# Designing a minibinder for a bacterial protein-tyrosine-phosphatase

The target is a bacterial protein-tyrosine-phosphatase.

Target sequence: MAVTRVCFVCLGNICRSPTAEGVFRHLVEEAGLSGAFEIDSAGTAAYHAGESPDRRSAATARRRGVPLGGRARQFVREDFGRFDHVLAMDRANLEALRRLAPSEKARAKVRLLRDHDPRAPAEAEVPDPYYGGPDGFDDVFDICMAACRGLLDELRGR

Starting binder: SITLNAIIDAYKAFVRHEAQFEKRLAELIHRYVKEGDPEALDEIKELLEFHRDEFEKQMKWLVQLVEKYIAEQ

Every structure here is a prediction, and every effect on binding is computed from those models rather than measured.

## The second helix and the target's tyrosines

Trial 1. What happens with asparagine in place of His51 and isoleucine in place of Lys57, both on the binder's second helix?

Result: The modelled interaction gets much weaker. His51 lies against the target's Tyr131 and hydrogen-bonds to it, whereas asparagine makes no lasting contact. Isoleucine still meets the target's Tyr47 but, being uncharged, cannot keep the lysine's salt bridge to the target's Glu51. Either loss could be responsible. The starting design remains the parent, the best design so far, on which the next trial builds.

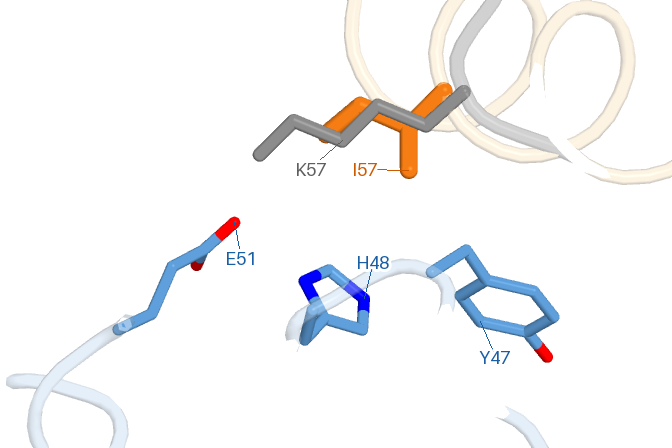
Isoleucine (orange) in place of Lys57 (gray), with the target's Tyr47, His48 and Glu51 in blue. Only one of the repeated predictions is pictured each time, with dashes for its possible hydrogen bonds; the text goes by what most predictions agree on, which may be fewer bonds.

Trial 2. How does the binder fare with histidine in place of Lys57 and serine in place of Gln58?

Result: The predicted interaction is far weaker, and the parent stays. Histidine touches the target's Tyr47 but gives up the salt bridge, while the short serine hardly reaches the ring that Gln58 rests on. The binder's Glu54 also loses its hydrogen bond to the target's His48.

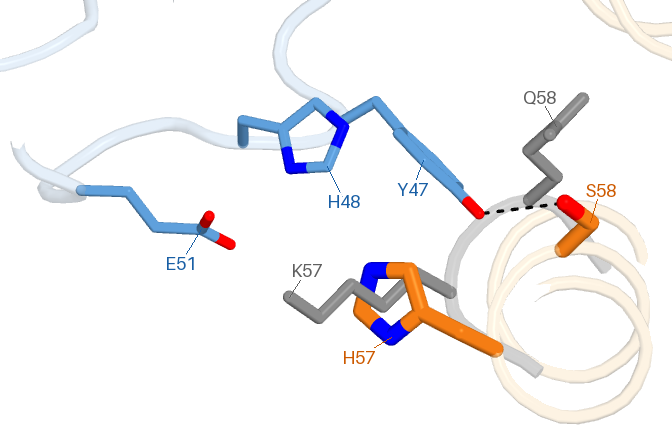
Histidine in place of Lys57 and serine in place of Gln58, with the target's Tyr47, His48 and Glu51.

Trial 3. What about methionine in place of Gln58, on its own?

Result: Modelled binding is about the same, so the substitution is not kept. Methionine is similar to glutamine in length and likewise rests on the target's Tyr47, suggesting that the amide is dispensable. Elsewhere, His51's hydrogen bond and Lys57's contact with that ring disappear from the binder at no apparent net cost.

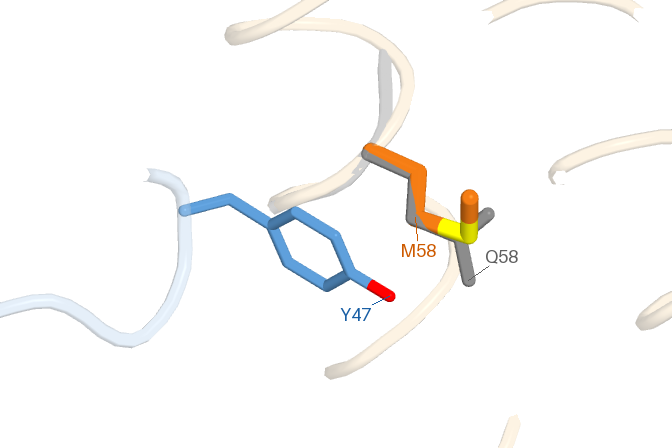
Methionine in place of Gln58, beside the target's Tyr47.

## The first helix and its neighbours

Trial 4. Moving to the binder's first helix, what does glutamine in place of His17 do?

Result: The modelled interaction gets stronger, and this design becomes the parent. Histidine hydrogen-bonds to the target's Asp128 and leans on Tyr131. The more flexible glutamine keeps the Asp128 bond but leaves Tyr131, instead touching the target's Leu11 and bonding to Tyr47. The binder's His51 loses its hydrogen bond. The gain may owe as much to removing the histidine ring as to any new contact.

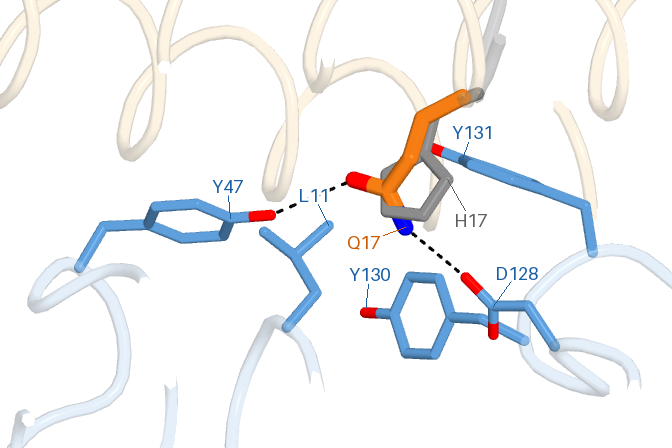
Glutamine in place of His17, among the target's Leu11, Tyr47, Asp128, Tyr130 and Tyr131.

Trial 5. On the same helix, what follows from methionine in place of Glu22?

Result: The predicted interaction is essentially unchanged, and the parent stands. Neither side chain holds a contact with the target, which probably explains why removing the charge matters so little.

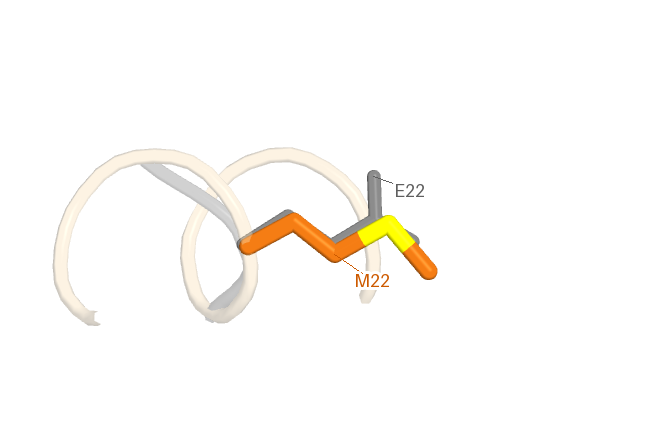
Methionine in place of Glu22, with no target residue near enough to draw.

Trial 6. What if the binder has isoleucine in place of Ala13 and, on the second helix, arginine in place of Glu54?

Result: Binding weakens in the model, and neither substitution is kept. Isoleucine touches the target's Leu11, as alanine does. Arginine reverses the charge at position 54, trading glutamate's hydrogen bonds to the target's Tyr47, His48 and Tyr130 for a salt bridge with Asp128. The binder's Gln17 loses its hold on the target's Leu11, Tyr47 and Asp128, perhaps because arginine competes for the same site. A new backbone hydrogen bond from the binder's Phe50 to the target's Tyr130 does not appear to compensate.

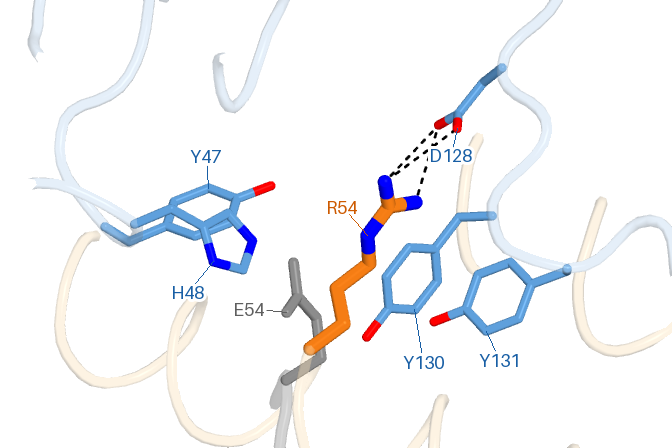
Arginine in place of Glu54, with the target's Tyr47, His48, Asp128, Tyr130 and Tyr131.

## Across the target's Tyr47 and Tyr131 loops

Trial 7. What comes of lysine in place of Arg24 and leucine in place of Trp61, one on each binder helix?

Result: The modelled interaction is much weaker, so the parent is retained. In the parent, Arg24 lies over the target's Tyr131 and Gly132, and Trp61 covers the target's Ala45, Ala46 and Tyr47. The variant cannot be placed reliably on the target, so its contacts are unknown. Losing broad, flat groups against both loops is a plausible cause, but the two effects cannot be separated.

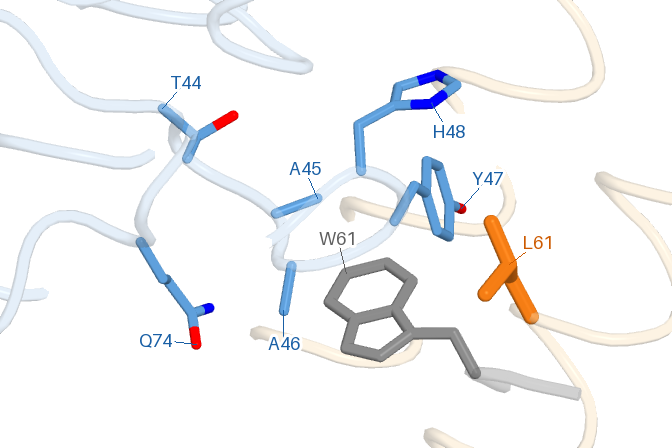
Leucine in place of Trp61, with the target's Thr44 through His48 and Gln74.

Trial 8. How does arginine in place of Gln20 combine with methionine in place of Gln58?

Result: Together they strengthen the predicted interaction, and both pass into the new parent. Arginine keeps glutamine's contacts with the target's Asp128 and Tyr131, and its positive charge adds a salt bridge to Asp128. Methionine stays against the target's Tyr47, although the hydrogen bonds to that tyrosine from binder positions 17 and 58 are lost. Since methionine alone makes little difference in an earlier parent, arginine is the likelier source of the gain.

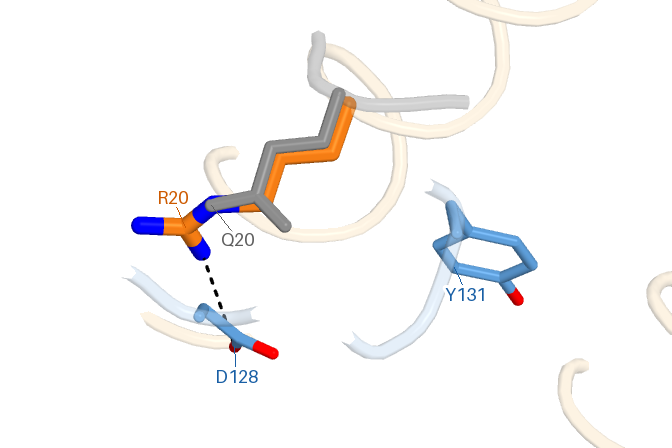
Arginine in place of Gln20, beside the target's Asp128 and Tyr131.

Trial 9. What is the effect of arginine in place of Glu54 along with glutamate in place of Met58?

Result: Computed binding falls sharply, and the pair is dropped. Arginine again pairs with the target's Asp128 and here also bonds to Tyr47, while the binder's Phe50 gains a backbone bond to the target's Tyr130. But Glu54's bonds to the target's His48 and Tyr130 are gone. Glu58 also sets a charge against the target's Tyr47 ring, where shedding water may be costly. A new salt bridge evidently does not guarantee a better design.

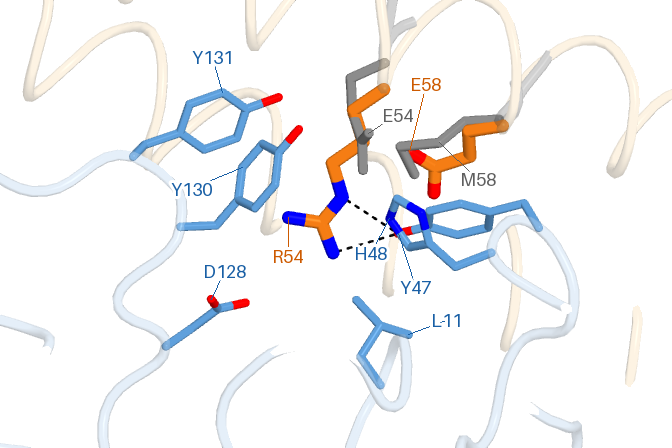
Arginine in place of Glu54 and glutamate in place of Met58, with target residues including Tyr47, His48, Asp128 and Tyr130.

Trial 10. And with proline in place of Arg20 and aspartate in place of Glu54?

Result: The modelled interaction becomes far weaker, leaving the parent as it is. Proline forfeits the salt bridge to the target's Asp128 and only grazes Tyr131. Lacking a backbone amide hydrogen, it may also disturb the helix. Aspartate keeps the bonds to the target's His48 and Tyr130 and adds one to Tyr131, and the binder's Gln17 and His51 gain hydrogen bonds too. Suspicion therefore falls on proline, though it is not tested alone.

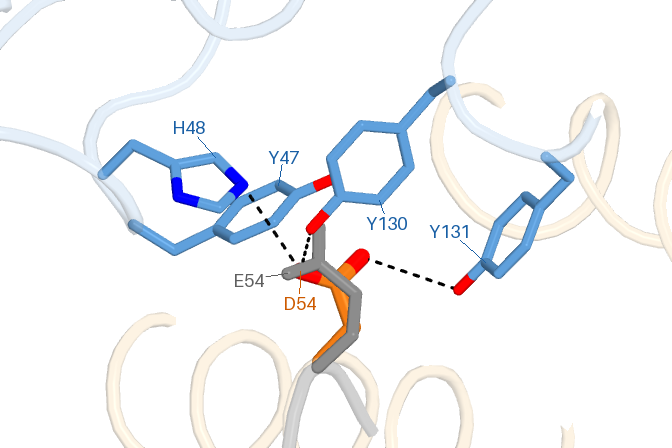
Aspartate in place of Glu54, with the target's Tyr47, His48, Tyr130 and Tyr131.

## The edges of the second helix's contact surface

Trial 11. What do lysine in place of Glu49 and asparagine in place of Phe50 do to the binder?

Result: The predicted interaction gets stronger, and the parent now carries both. Position 49 has no stable contact with the target before or after. Phe50 rests against the target's Arg56, Tyr130 and Tyr131, whereas the small, polar asparagine just brushes Tyr130. The contacts do not explain this gain, and neither substitution can take the credit alone.

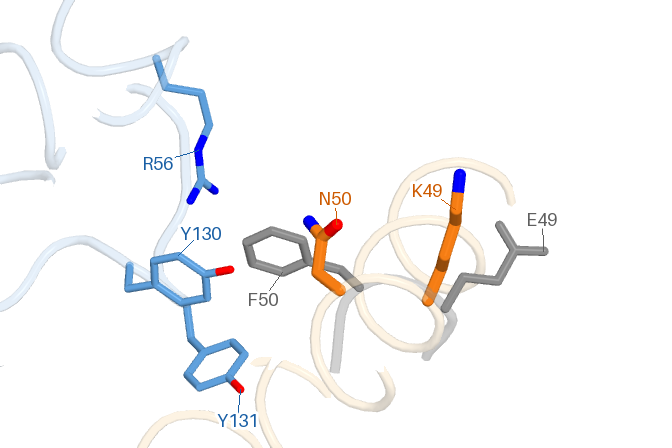
Asparagine in place of Phe50 and lysine in place of Glu49, with the target's Arg56, Tyr130 and Tyr131.

Trial 12. Farther along this helix, how does tyrosine in place of Trp61 compare?

Result: The model shows little change in binding, and tryptophan stays. Tyrosine covers the same target residues, Ala45, Ala46 and Tyr47, and adds hydrogen bonds to the target's Gln74 and Ala46 backbone. The binder's Lys57 slips off the target's Tyr47. Aromatic coverage may be what counts here, with the new bonds merely replacing bonds to water.

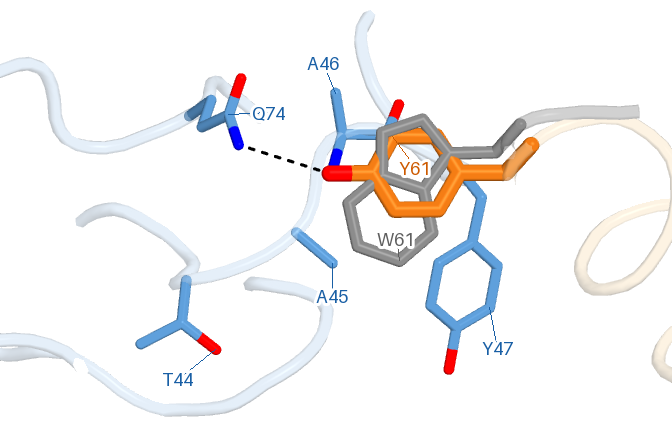
Tyrosine in place of Trp61, near the target's Thr44, Ala45, Ala46, Tyr47 and Gln74.

## Around the target's Asp128 and the binder's amino terminus

Trial 13. What happens with asparagine, one carbon shorter, in place of the binder's Gln17?

Result: The modelled interaction holds about level, and the parent is unchanged. Asparagine exchanges glutamine's contacts with the target's Leu11 and Asp128 for a hydrogen bond to Tyr47. The target's Tyr130 gains a contact with the binder's Asn50 and loses its bond to the binder's Glu54. These shifts may cancel, or each may count for little.

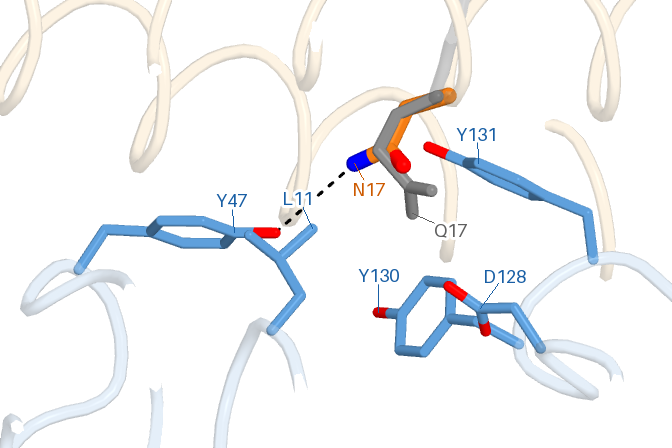
Asparagine in place of Gln17, among the target's Leu11, Tyr47, Asp128, Tyr130 and Tyr131.

Trial 14. What does isoleucine in place of Val15 do on the first helix?

Result: Predicted binding hardly moves, and valine remains. Both are branched, nonpolar residues, and neither engages the target consistently, so the extra carbon presumably adds nothing to the interface.

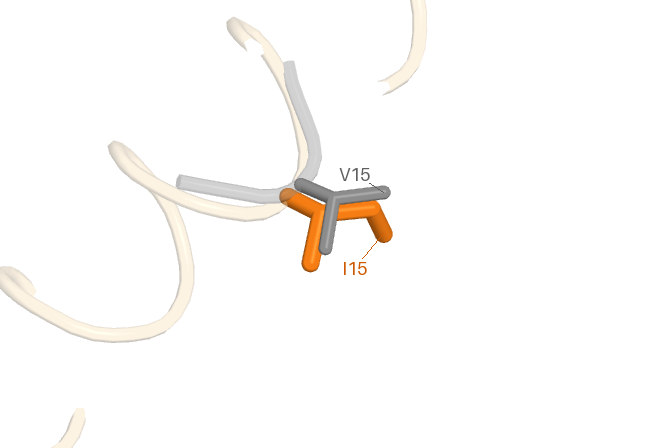
Isoleucine in place of Val15, with no target residue close enough to show.

Trial 15. How does glutamate in place of Ile2, near the binder's amino terminus, fare alongside tyrosine in place of Trp61?

Result: The computed interaction is roughly as strong as before, and neither is carried forward. Unlike isoleucine, Glu2 engages the target, forming a salt bridge with Arg77 and touching Leu100. Tyr61 repeats its bonds to the target's Ala46 and Gln74. Meanwhile, the binder's Gln17 shifts from the target's Leu11 and Asp128 to Tyr47 and Tyr131, and the binder's Glu54 loses its bond to the target's Tyr130. The wider footprint brings no clear benefit.

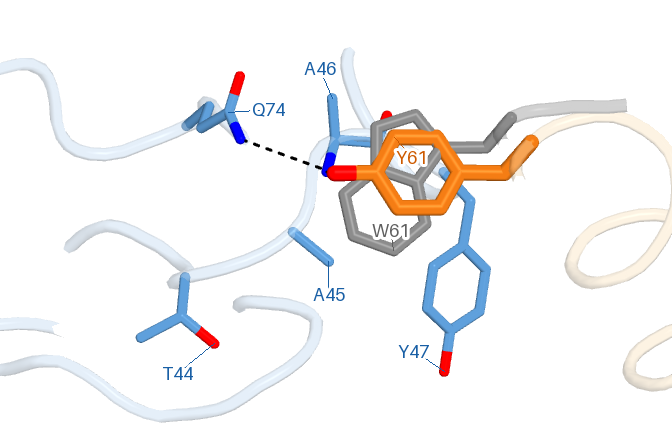
Tyrosine in place of Trp61, with the target's Thr44 through Tyr47 and Gln74.

Trial 16. What about serine in place of the binder's Gln17?

Result: There is no appreciable change in modelled binding, so glutamine stays. Serine loses the target's Leu11 and Asp128 and scarcely reaches Tyr131. The binder's Glu54 also loses its bond to the target's Tyr130, and its Trp61 parts from the target's Ala46. That serine and asparagine both match glutamine suggests its particular contacts are dispensable, at least with Arg20 present.

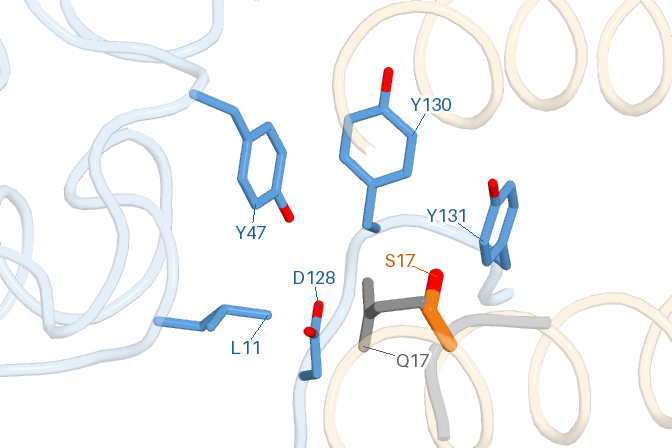
Serine in place of Gln17, with the target's Leu11, Tyr47, Asp128, Tyr130 and Tyr131.

Trial 17. What follows when the binder has lysine in place of Arg20 and leucine in place of His51?

Result: The modelled interaction weakens greatly, and the parent stands. Lysine is still positive and touches the target's Asp128, but it forms no salt bridge and leaves Tyr131. The binder's Gln17 also releases the target's Asp128, turning toward Tyr47 and Tyr131. Leucine rests on the target's Tyr131 as histidine does. This points toward a role for arginine's flat guanidinium group beyond its charge, although leucine may share the blame.

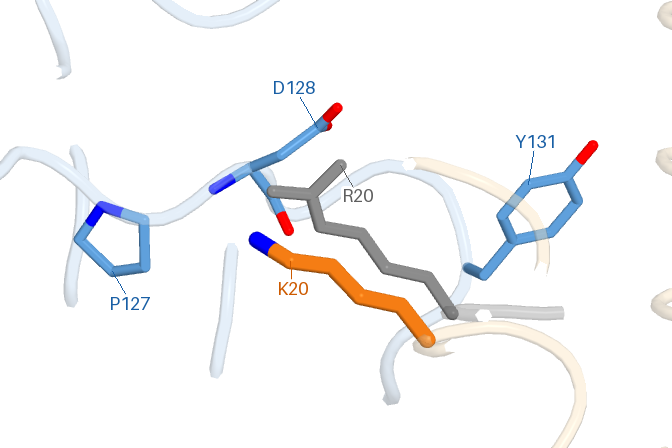
Lysine in place of Arg20, beside the target's Pro127, Asp128 and Tyr131.

## The interface as a whole

The best design comes from trial 11, and its predicted interaction is far stronger than that of the starting binder. It carries Gln17, Arg20, Lys49, Asn50 and Met58.

Final binder: SITLNAIIDAYKAFVRQEARFEKRLAELIHRYVKEGDPEALDEIKELLKNHRDEFEKMMKWLVQLVEKYIAEQ

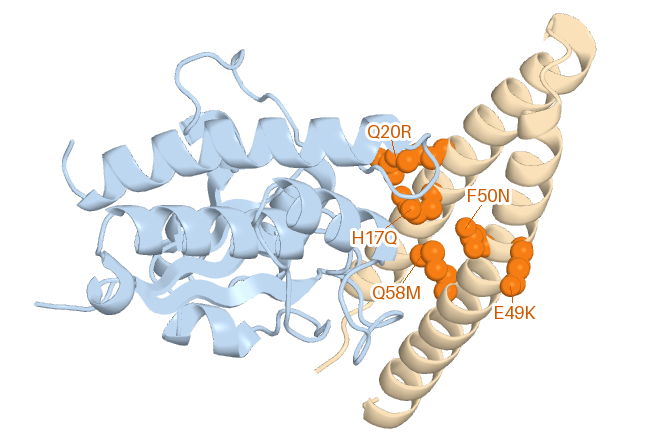
The final complex, with the target pale blue, the binder pale orange and the side chains that differ from the start as orange spheres.

The predictions favor a binder that covers the target's Tyr47 and Tyr131 loops. Against Tyr47, they favor an aromatic residue at binder position 61, a long, uncharged one at 58, and a lysine at 57 that also reaches the target's Glu51. Between the loops, they favor an acidic residue at binder position 54, where glutamate bonds to the target's Tyr47, His48 and Tyr130.

At the other loop, the models prefer arginine at binder position 20, paired with the target's Asp128. It joins the binder's Phe21, Arg24, Leu47 and His51 around the target's Tyr131. Position 17 does better with glutamine than histidine and tolerates smaller polar residues. The binder's Ala13 meets the target's Leu11, and its Asp9, never varied, pairs with the target's Arg99. Lys49 and Asn50 are favored together, for reasons that remain unclear.

The predictions argue against arginine at 54, proline or lysine at 20, serine or glutamate at 58, and losing the charge at 57 or the ring at 61. Each of these warnings comes from paired substitutions, some also altering Arg24 or His51, so the share of any one position remains an inference.